Designing a minibinder against an AraC family regulator

The starting design is a 64-residue minibinder that lays two helices against an AraC family transcriptional regulator from Apibacter adventoris, possibly a single domain of it.

Target: MKLSVIREVRTNNFNDSEIINKIQTLWNDSMQDIQKLNYKGNIYGVYHKYESNYKGDYTVSIMIEDNKKGIELSLENYKIFNEEKTDKESVFLTWHKIWKLEEDGKLHRAYTYDFEKYDPSGRIEIYIKEK

Starting binder: QSSSREARRAFYAKLFAKLLKEIEELLEELKNSDDPYEKIALRGQIRFPAKLAIKVYEEIVKEQ

Computed backbone of the complex, before any changes:
Amino acid sequence: MKLSVIREVRTNNFNDSEIINKIQTLWNDSMQDIQKLNYKGNIYGVYHKYESNYKGDYTVSIMIEDNKKGIELSLENYKIFNEEKTDKESVFLTWHKIWKLEEDGKLHRAYTYDFEKYDPSGRIEIYIKEK
Amino acid sequence: QSSSREARRAFYAKLFAKLLKEIEELLEELKNSDDPYEKIALRGQIRFPAKLAIKVYEEIVKEQ
């Protein structure tokens, strides 16, 4: 799969007081750029360049499919989680499952490339790289 | 030290509350949106703090 970066930001889950603002700005600015391109395909929230695990610094990128200029991303060794709803009751469920599986030793995360695939129909799939 | 643990717990509790507030506000925006690509942006903006809030809550519990 070939993806190209629209925008990205470096952050840390516990040591970056601007993390909420950074993520909101990342999405808003990226969607403006995507609109200018008239791109109508899938949109990817990508977590990569991990310093270590969820405690270390990492990069969040908004990417789109680009068969000409894109960088190849292998889809081997991914566990895929489907999210059916985004509402108050369900918004935590998918990542709660992912975190729990990792904590219990039932998901061995590589911490290389993980991504959330957003399609225009509203479907979301979360791809977690396994070792 | 107990005062150091209390400071970390207070930090995580404040972050957790801020994350939940952002999620609630963005969920209301999503509910009122009719544009598919605006909805993608909002869902991405919601999912990230939801993902983080789970781990922040776990840190609060660890500190007491």

The binder's second helix makes most of the contacts, running between the target's helices and across its strands. The first helix lies alongside, touching target residues such as Phe14, Ile20 and Phe92. All structures and outcomes here come from comparing computed models, and nothing is measured.

1. Q: Is the L27E+K51Q+K55R variant predicted to be the better binder? A: No, it is predicted worse. Binder Glu27 and Arg55 form salt bridges, but position 27 leaves target Thr86 and Asp87, and Gln51 trades target Trp99 for a hydrogen bond to Tyr47. The new charge pairs may not repay the lost packing.

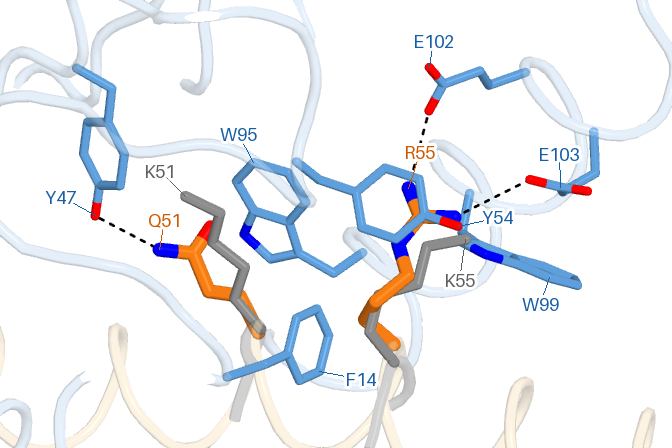
K55R and K51Q near target Tyr47, Trp99 and Glu103, with old side chains gray, new ones orange and target residues blue. Dashes in these pictures mark polar contacts in a single prediction; the text follows the consensus of the predictions, so the two can differ.

2. Q: Could F48Y+A50S+L52F give the binder a tighter hold? A: No, the predicted hold is far looser. Binder Tyr48 loses target Tyr47 and Tyr58, Ser50 loses target Phe92, and Phe52 swaps target Asn13 and Ile19 for Phe14. Added hydroxyls and bulk may both disturb the fit.

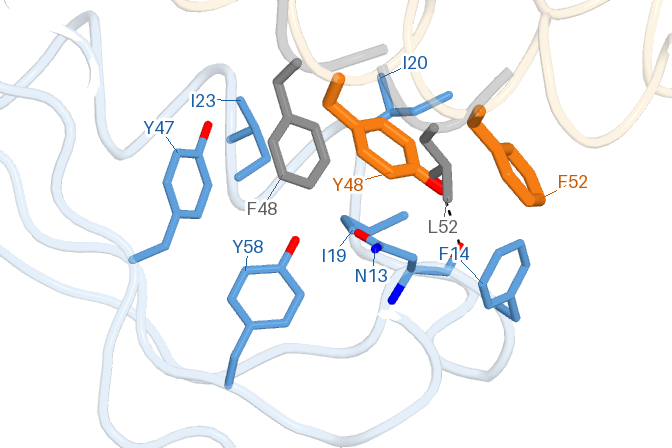
F48Y and L52F near target Asn13, Phe14, Ile19 and Tyr47.

3. Q: Can L27A+P36E+K51N be regarded as beneficial for engaging the target? A: No, it is modelled as strongly detrimental. Binder Ala27 no longer reaches target Thr86, Asp87 or Lys88, a plausible cost of shortening leucine. Binder Asn51 still meets both target tryptophans, 95 and 99, and position 36 stays peripheral.

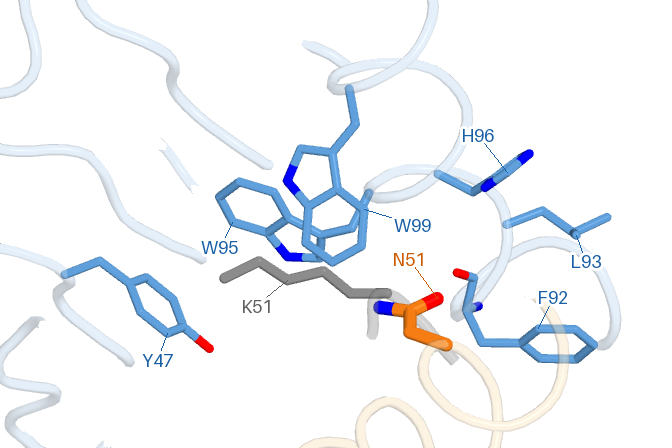
K51N beside target Trp95 and Trp99.

4. Q: Does E22S+R43F+K51M leave the binder's affinity intact? A: No, predicted affinity drops sharply. Binder Ser22 and Met51 keep some of their old partners, but Phe43 cannot make arginine's hydrogen bonds to target Thr86 and the Gly122 backbone. That loss is a likely contributor.

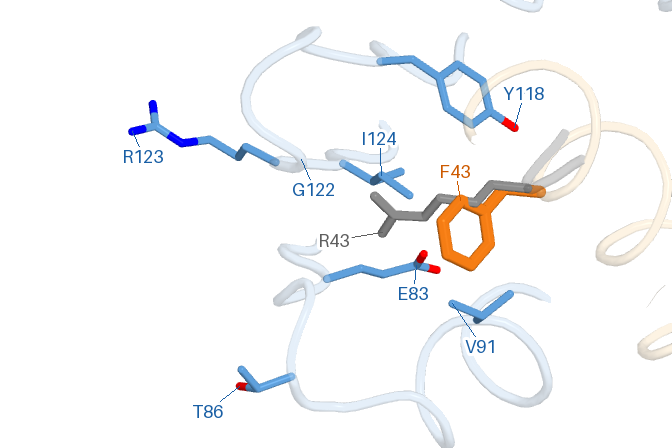
R43F among target Thr86, Val91, Gly122 and Ile124.

5. Q: Is L20K+E22Q+F48H predicted to make a better binder? A: No, a worse one. Binder His48 hydrogen-bonds to target Tyr58 but leaves Ile19. Binder Lys20 loses target Phe92, and Gln22 only grazes its former partners, so nonpolar contact thins in several places.

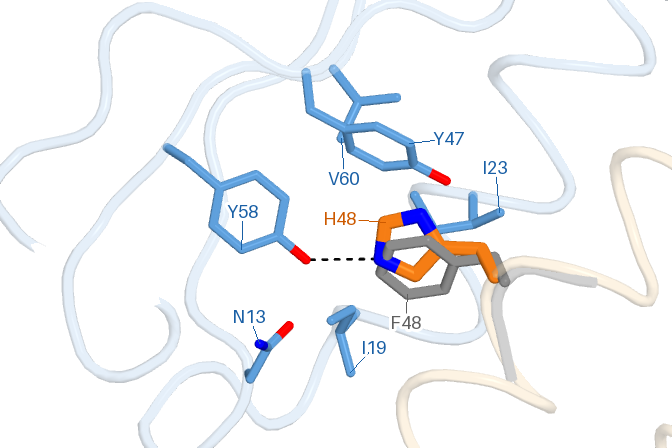
F48H near target Ile19, Ile23 and Tyr58.

6. Q: Could R43Y+F48L+K51F tighten the hold? A: No, the computed hold is looser. Binder Phe51 stays against the target tryptophans, but Leu48 loses target Tyr47 and Tyr58. Like phenylalanine, binder Tyr43 rests against target Val91 and Ile124 without arginine's hydrogen bonds, suggesting that a ring is a poor substitute here.

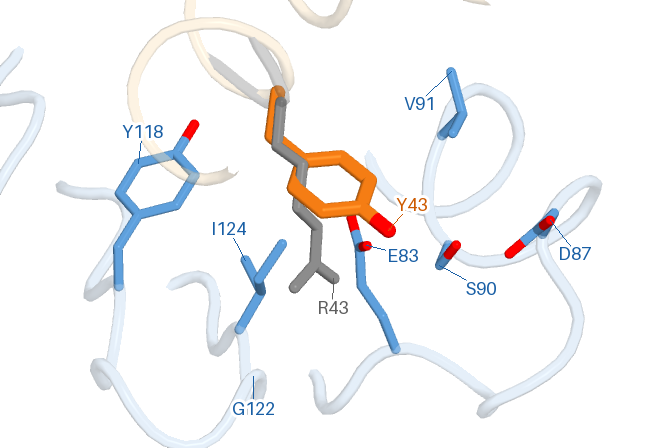
R43Y near target Val91, Gly122 and Ile124.

7. Q: Can L20R+K51L+L52N be considered beneficial? A: No, it is predicted to be very detrimental. Binder Arg20 loses target Phe92, and Leu51 loses target Trp99. Binder Asn52 gains a hydrogen bond to target Asn13 but releases Ile19, perhaps a poor exchange for a hydrophobic contact.

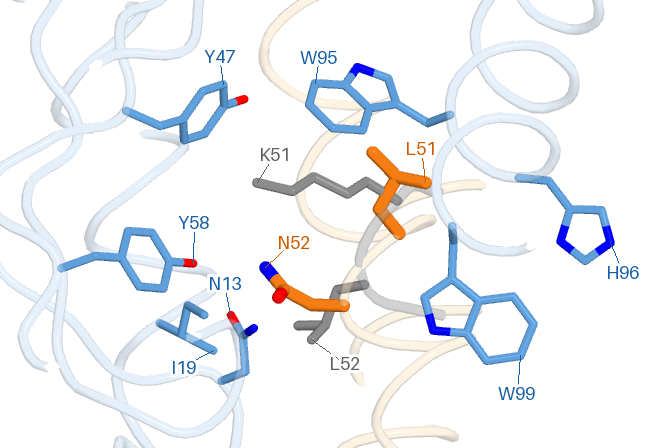
K51L and L52N near target Asn13, Ile19, Trp95 and Trp99.

8. Q: Does I23W+I40L+I54T preserve affinity? A: No, modelled affinity falls steeply. Binder Trp23 adds contact with target Lys88, while Leu40 trades target Tyr118 for Met31. Binder Thr54 loses target Trp95 and puts a hydroxyl among aromatic rings, which may be unfavorable, though no mutation is tested alone.

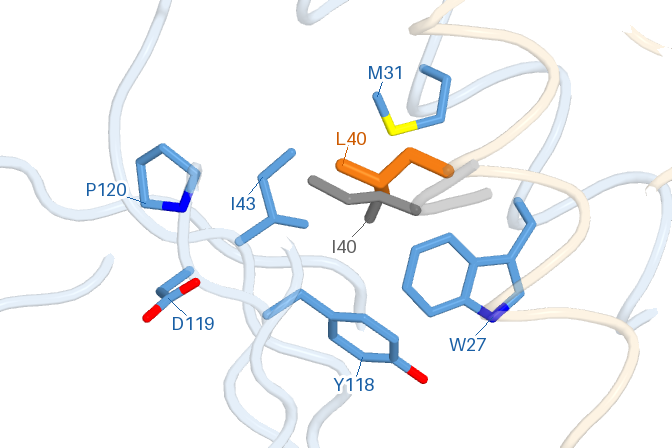
I40L near target Met31, Ile43 and Tyr118.

9. Q: Is the K18R+R47W+K55L variant predicted to bind better? A: Yes, it is predicted better. Binder Trp47 gives up arginine's salt bridge to target Glu83 but spreads against Val91, Thr94, Trp95, Tyr118, Ile124 and Ile126, and hydrogen-bonds to Thr86. Filling this largely nonpolar pocket is the likeliest explanation, since binder Arg18 stays marginal and Leu55 loses target Trp99. All three mutations carry forward.

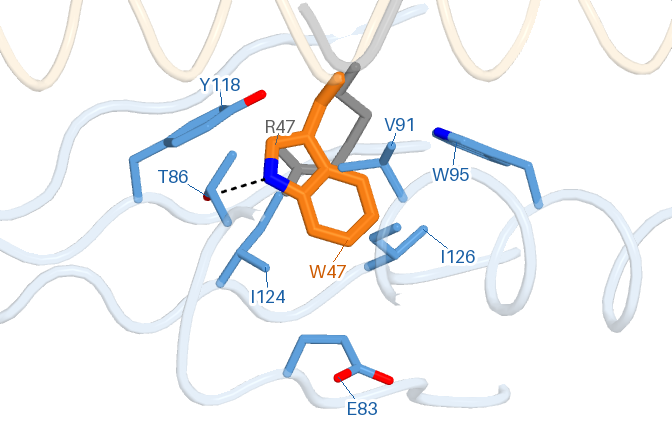
R47W among target Thr86, Val91, Trp95, Tyr118 and Ile126.

10. Q: Could G44S+F48L+L52F give a tighter hold than the best design so far? A: No, the predicted hold is far looser. The model cannot place this binder reliably, so its contacts explain nothing. Binder Gly44 had a backbone hydrogen bond to target Trp27, and crowding there is only a guess.

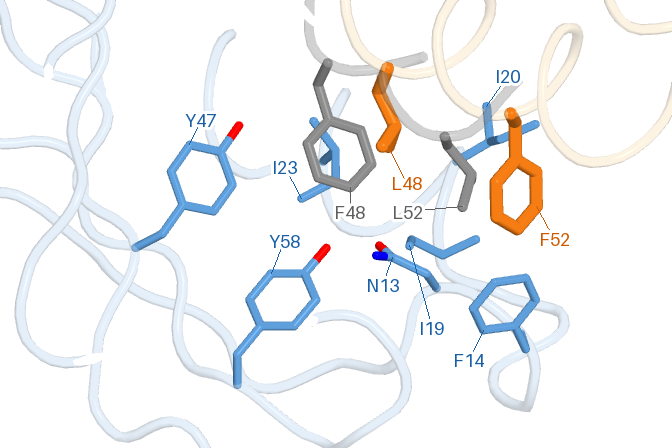
F48L and L52F with target Asn13, Ile19, Ile23 and Tyr47.

11. Q: Can L19Y+L20V+A50L be regarded as beneficial? A: No, it is computed to be strongly detrimental. Binder Tyr19 only brushes target Ile20, Val20 loses target Phe92, and Leu50 loses target Val91. The whole binder shifts, perhaps because leucine needs more room than alanine's site offers.

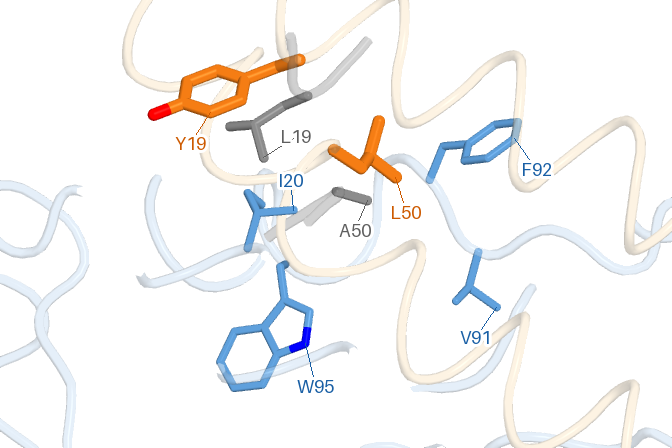
A50L and L19Y near target Ile20, Val91 and Phe92.

12. Q: Does Y12K+F48H+A53I leave affinity intact? A: No, predicted affinity drops. Binder His48 again hydrogen-bonds to target Tyr58, and Ile53 gains contact with target Phe92. Binder Lys12, however, abandons target Phe14, and losing that aromatic pairing may outweigh the gains.

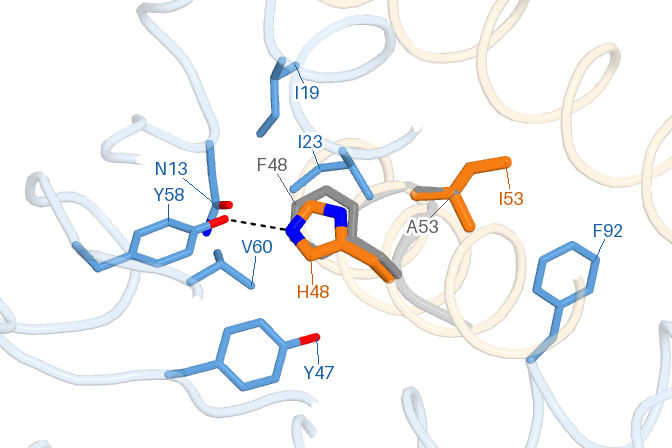
F48H and A53I near target Tyr47, Tyr58 and Phe92.

13. Q: Is A41N+F48Q+I54V predicted to make the better binder? A: Yes, a better one. Binder Gln48 leaves target Ile19 and hydrogen-bonds to Trp27 and Glu116, partners its flexible amide seems well suited to reach. Binder Asn41 adds a hydrogen bond to target Asn28, while Val54 keeps target Phe92, Trp95 and His96 but loses Trp99. The gain belongs to the set, and all three are kept.

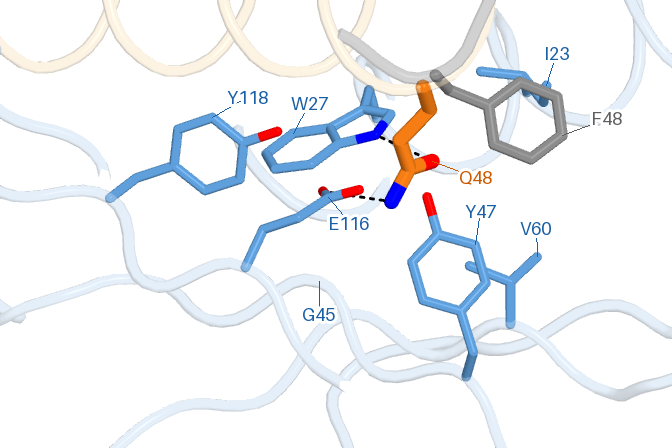
F48Q among target Trp27, Tyr47 and Glu116.

14. Q: Could Y12F+E22I+P49L tighten the hold on the target? A: Yes, the modelled hold is tighter. Binder Phe12 retains target Phe14, Ile22 trades a hydrogen bond to target Gln24 for contact with Ile20, and Leu49 touches target Ile20 as well as Ile23. Better hydrophobic cover may help, as may removing a proline from a helix. These mutations join the best design so far.

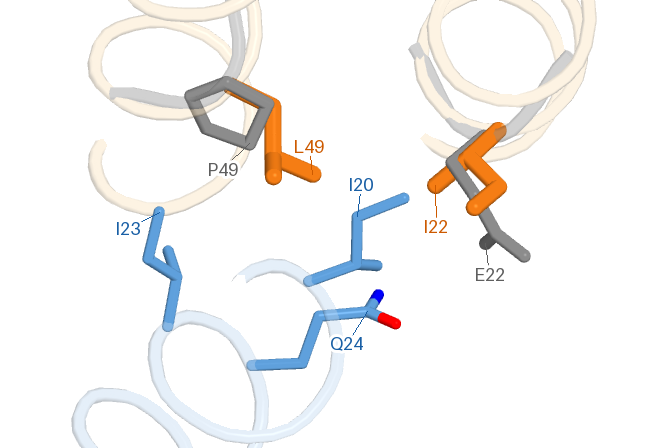
P49L and E22I beside target Ile20, Ile23 and Gln24.

15. Q: Can F11Y+K51N+E59K be considered beneficial? A: No, it is predicted to be inconsequential, and is not adopted. Binder Asn51 hydrogen-bonds to target Tyr47 and Trp99 while keeping Trp95. Binder Tyr11 hardly reaches the target, and Lys59 preserves contact with target Phe14. Lysine at binder position 51 thus appears replaceable in this setting.

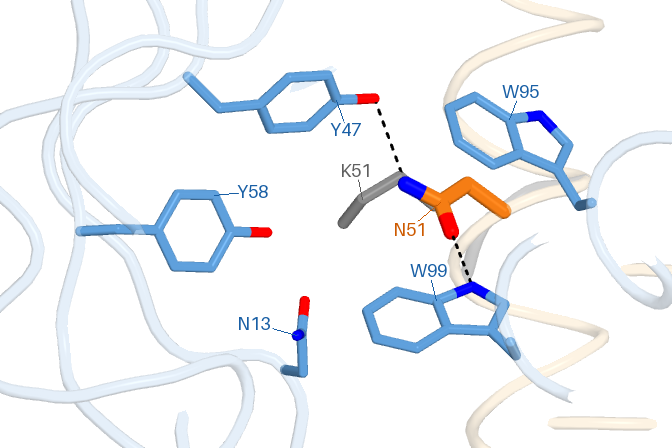
K51N near target Tyr47, Trp95 and Trp99.

16. Q: Does N41Q+A50K+L52Q leave affinity intact? A: No, computed affinity falls. All three keep their old partners, and binder Gln52 adds a hydrogen bond to target Asn13, so the local contacts explain little. Binder Leu20 and Ile23 do lose target Phe92, possibly because Lys50 crowds them.

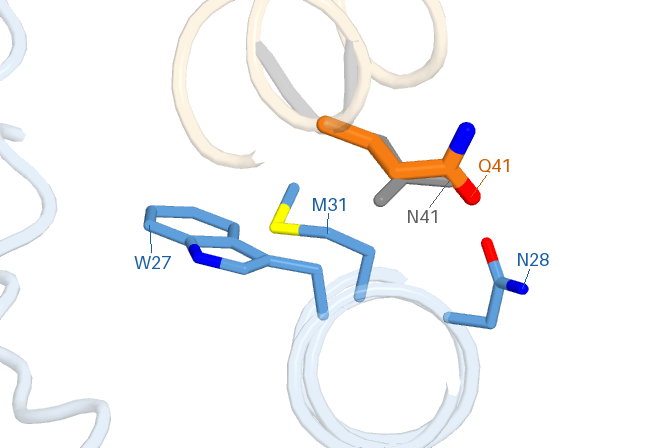
N41Q beside target Trp27, Asn28 and Met31.

The best design overall is variant 14, combining Y12F+K18R+E22I+A41N+R47W+F48Q+P49L+I54V+K55L. It is predicted to bind far better than the start, with a confidently modelled interface.

Final binder: QSSSREARRAFFAKLFARLLKIIEELLEELKNSDDPYEKINLRGQIWQLAKLAVLVYEEIVKEQ

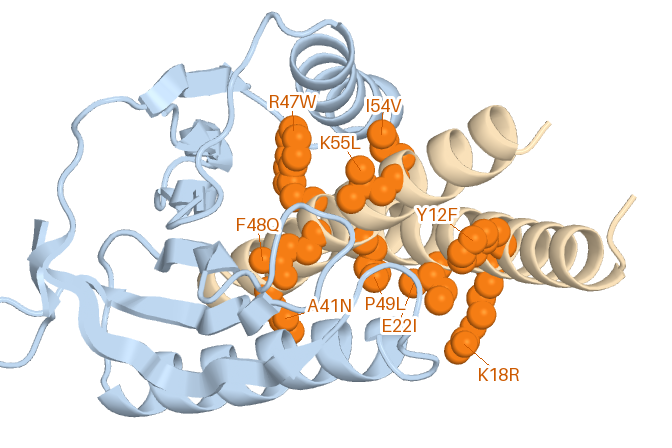
The final complex, with the target pale blue, the binder pale orange and side chains that differ from the start as orange spheres.

What does this target want from a binder? Because mutations come in groups, each preference is an inference. The predictions favor a second helix with tryptophan at binder position 47, filling the pocket around target Trp95 and Tyr118. They also favor hydrogen bonds from binder Arg43 to the backbone around target Gly122, from Gln48 to target Trp27 and Glu116, and from Asn41 to target Asn28.

Around this core, they favor nonpolar cover: binder Ile22 and Leu49 over target Ile20, Leu52 against target Ile19, Leu20 and Val54 against target Phe92, Leu27 along target Thr86 to Lys88, and an aromatic ring at 12 beside target Phe14. Binder position 50 fares best as a small alanine.

The predictions argue against rings at binder position 43, charge at 20, bulk at 50, and aromatic or polar replacements at 52. An extra hydrogen bond or salt bridge is no assurance of stronger predicted binding, particularly when packing is lost with it.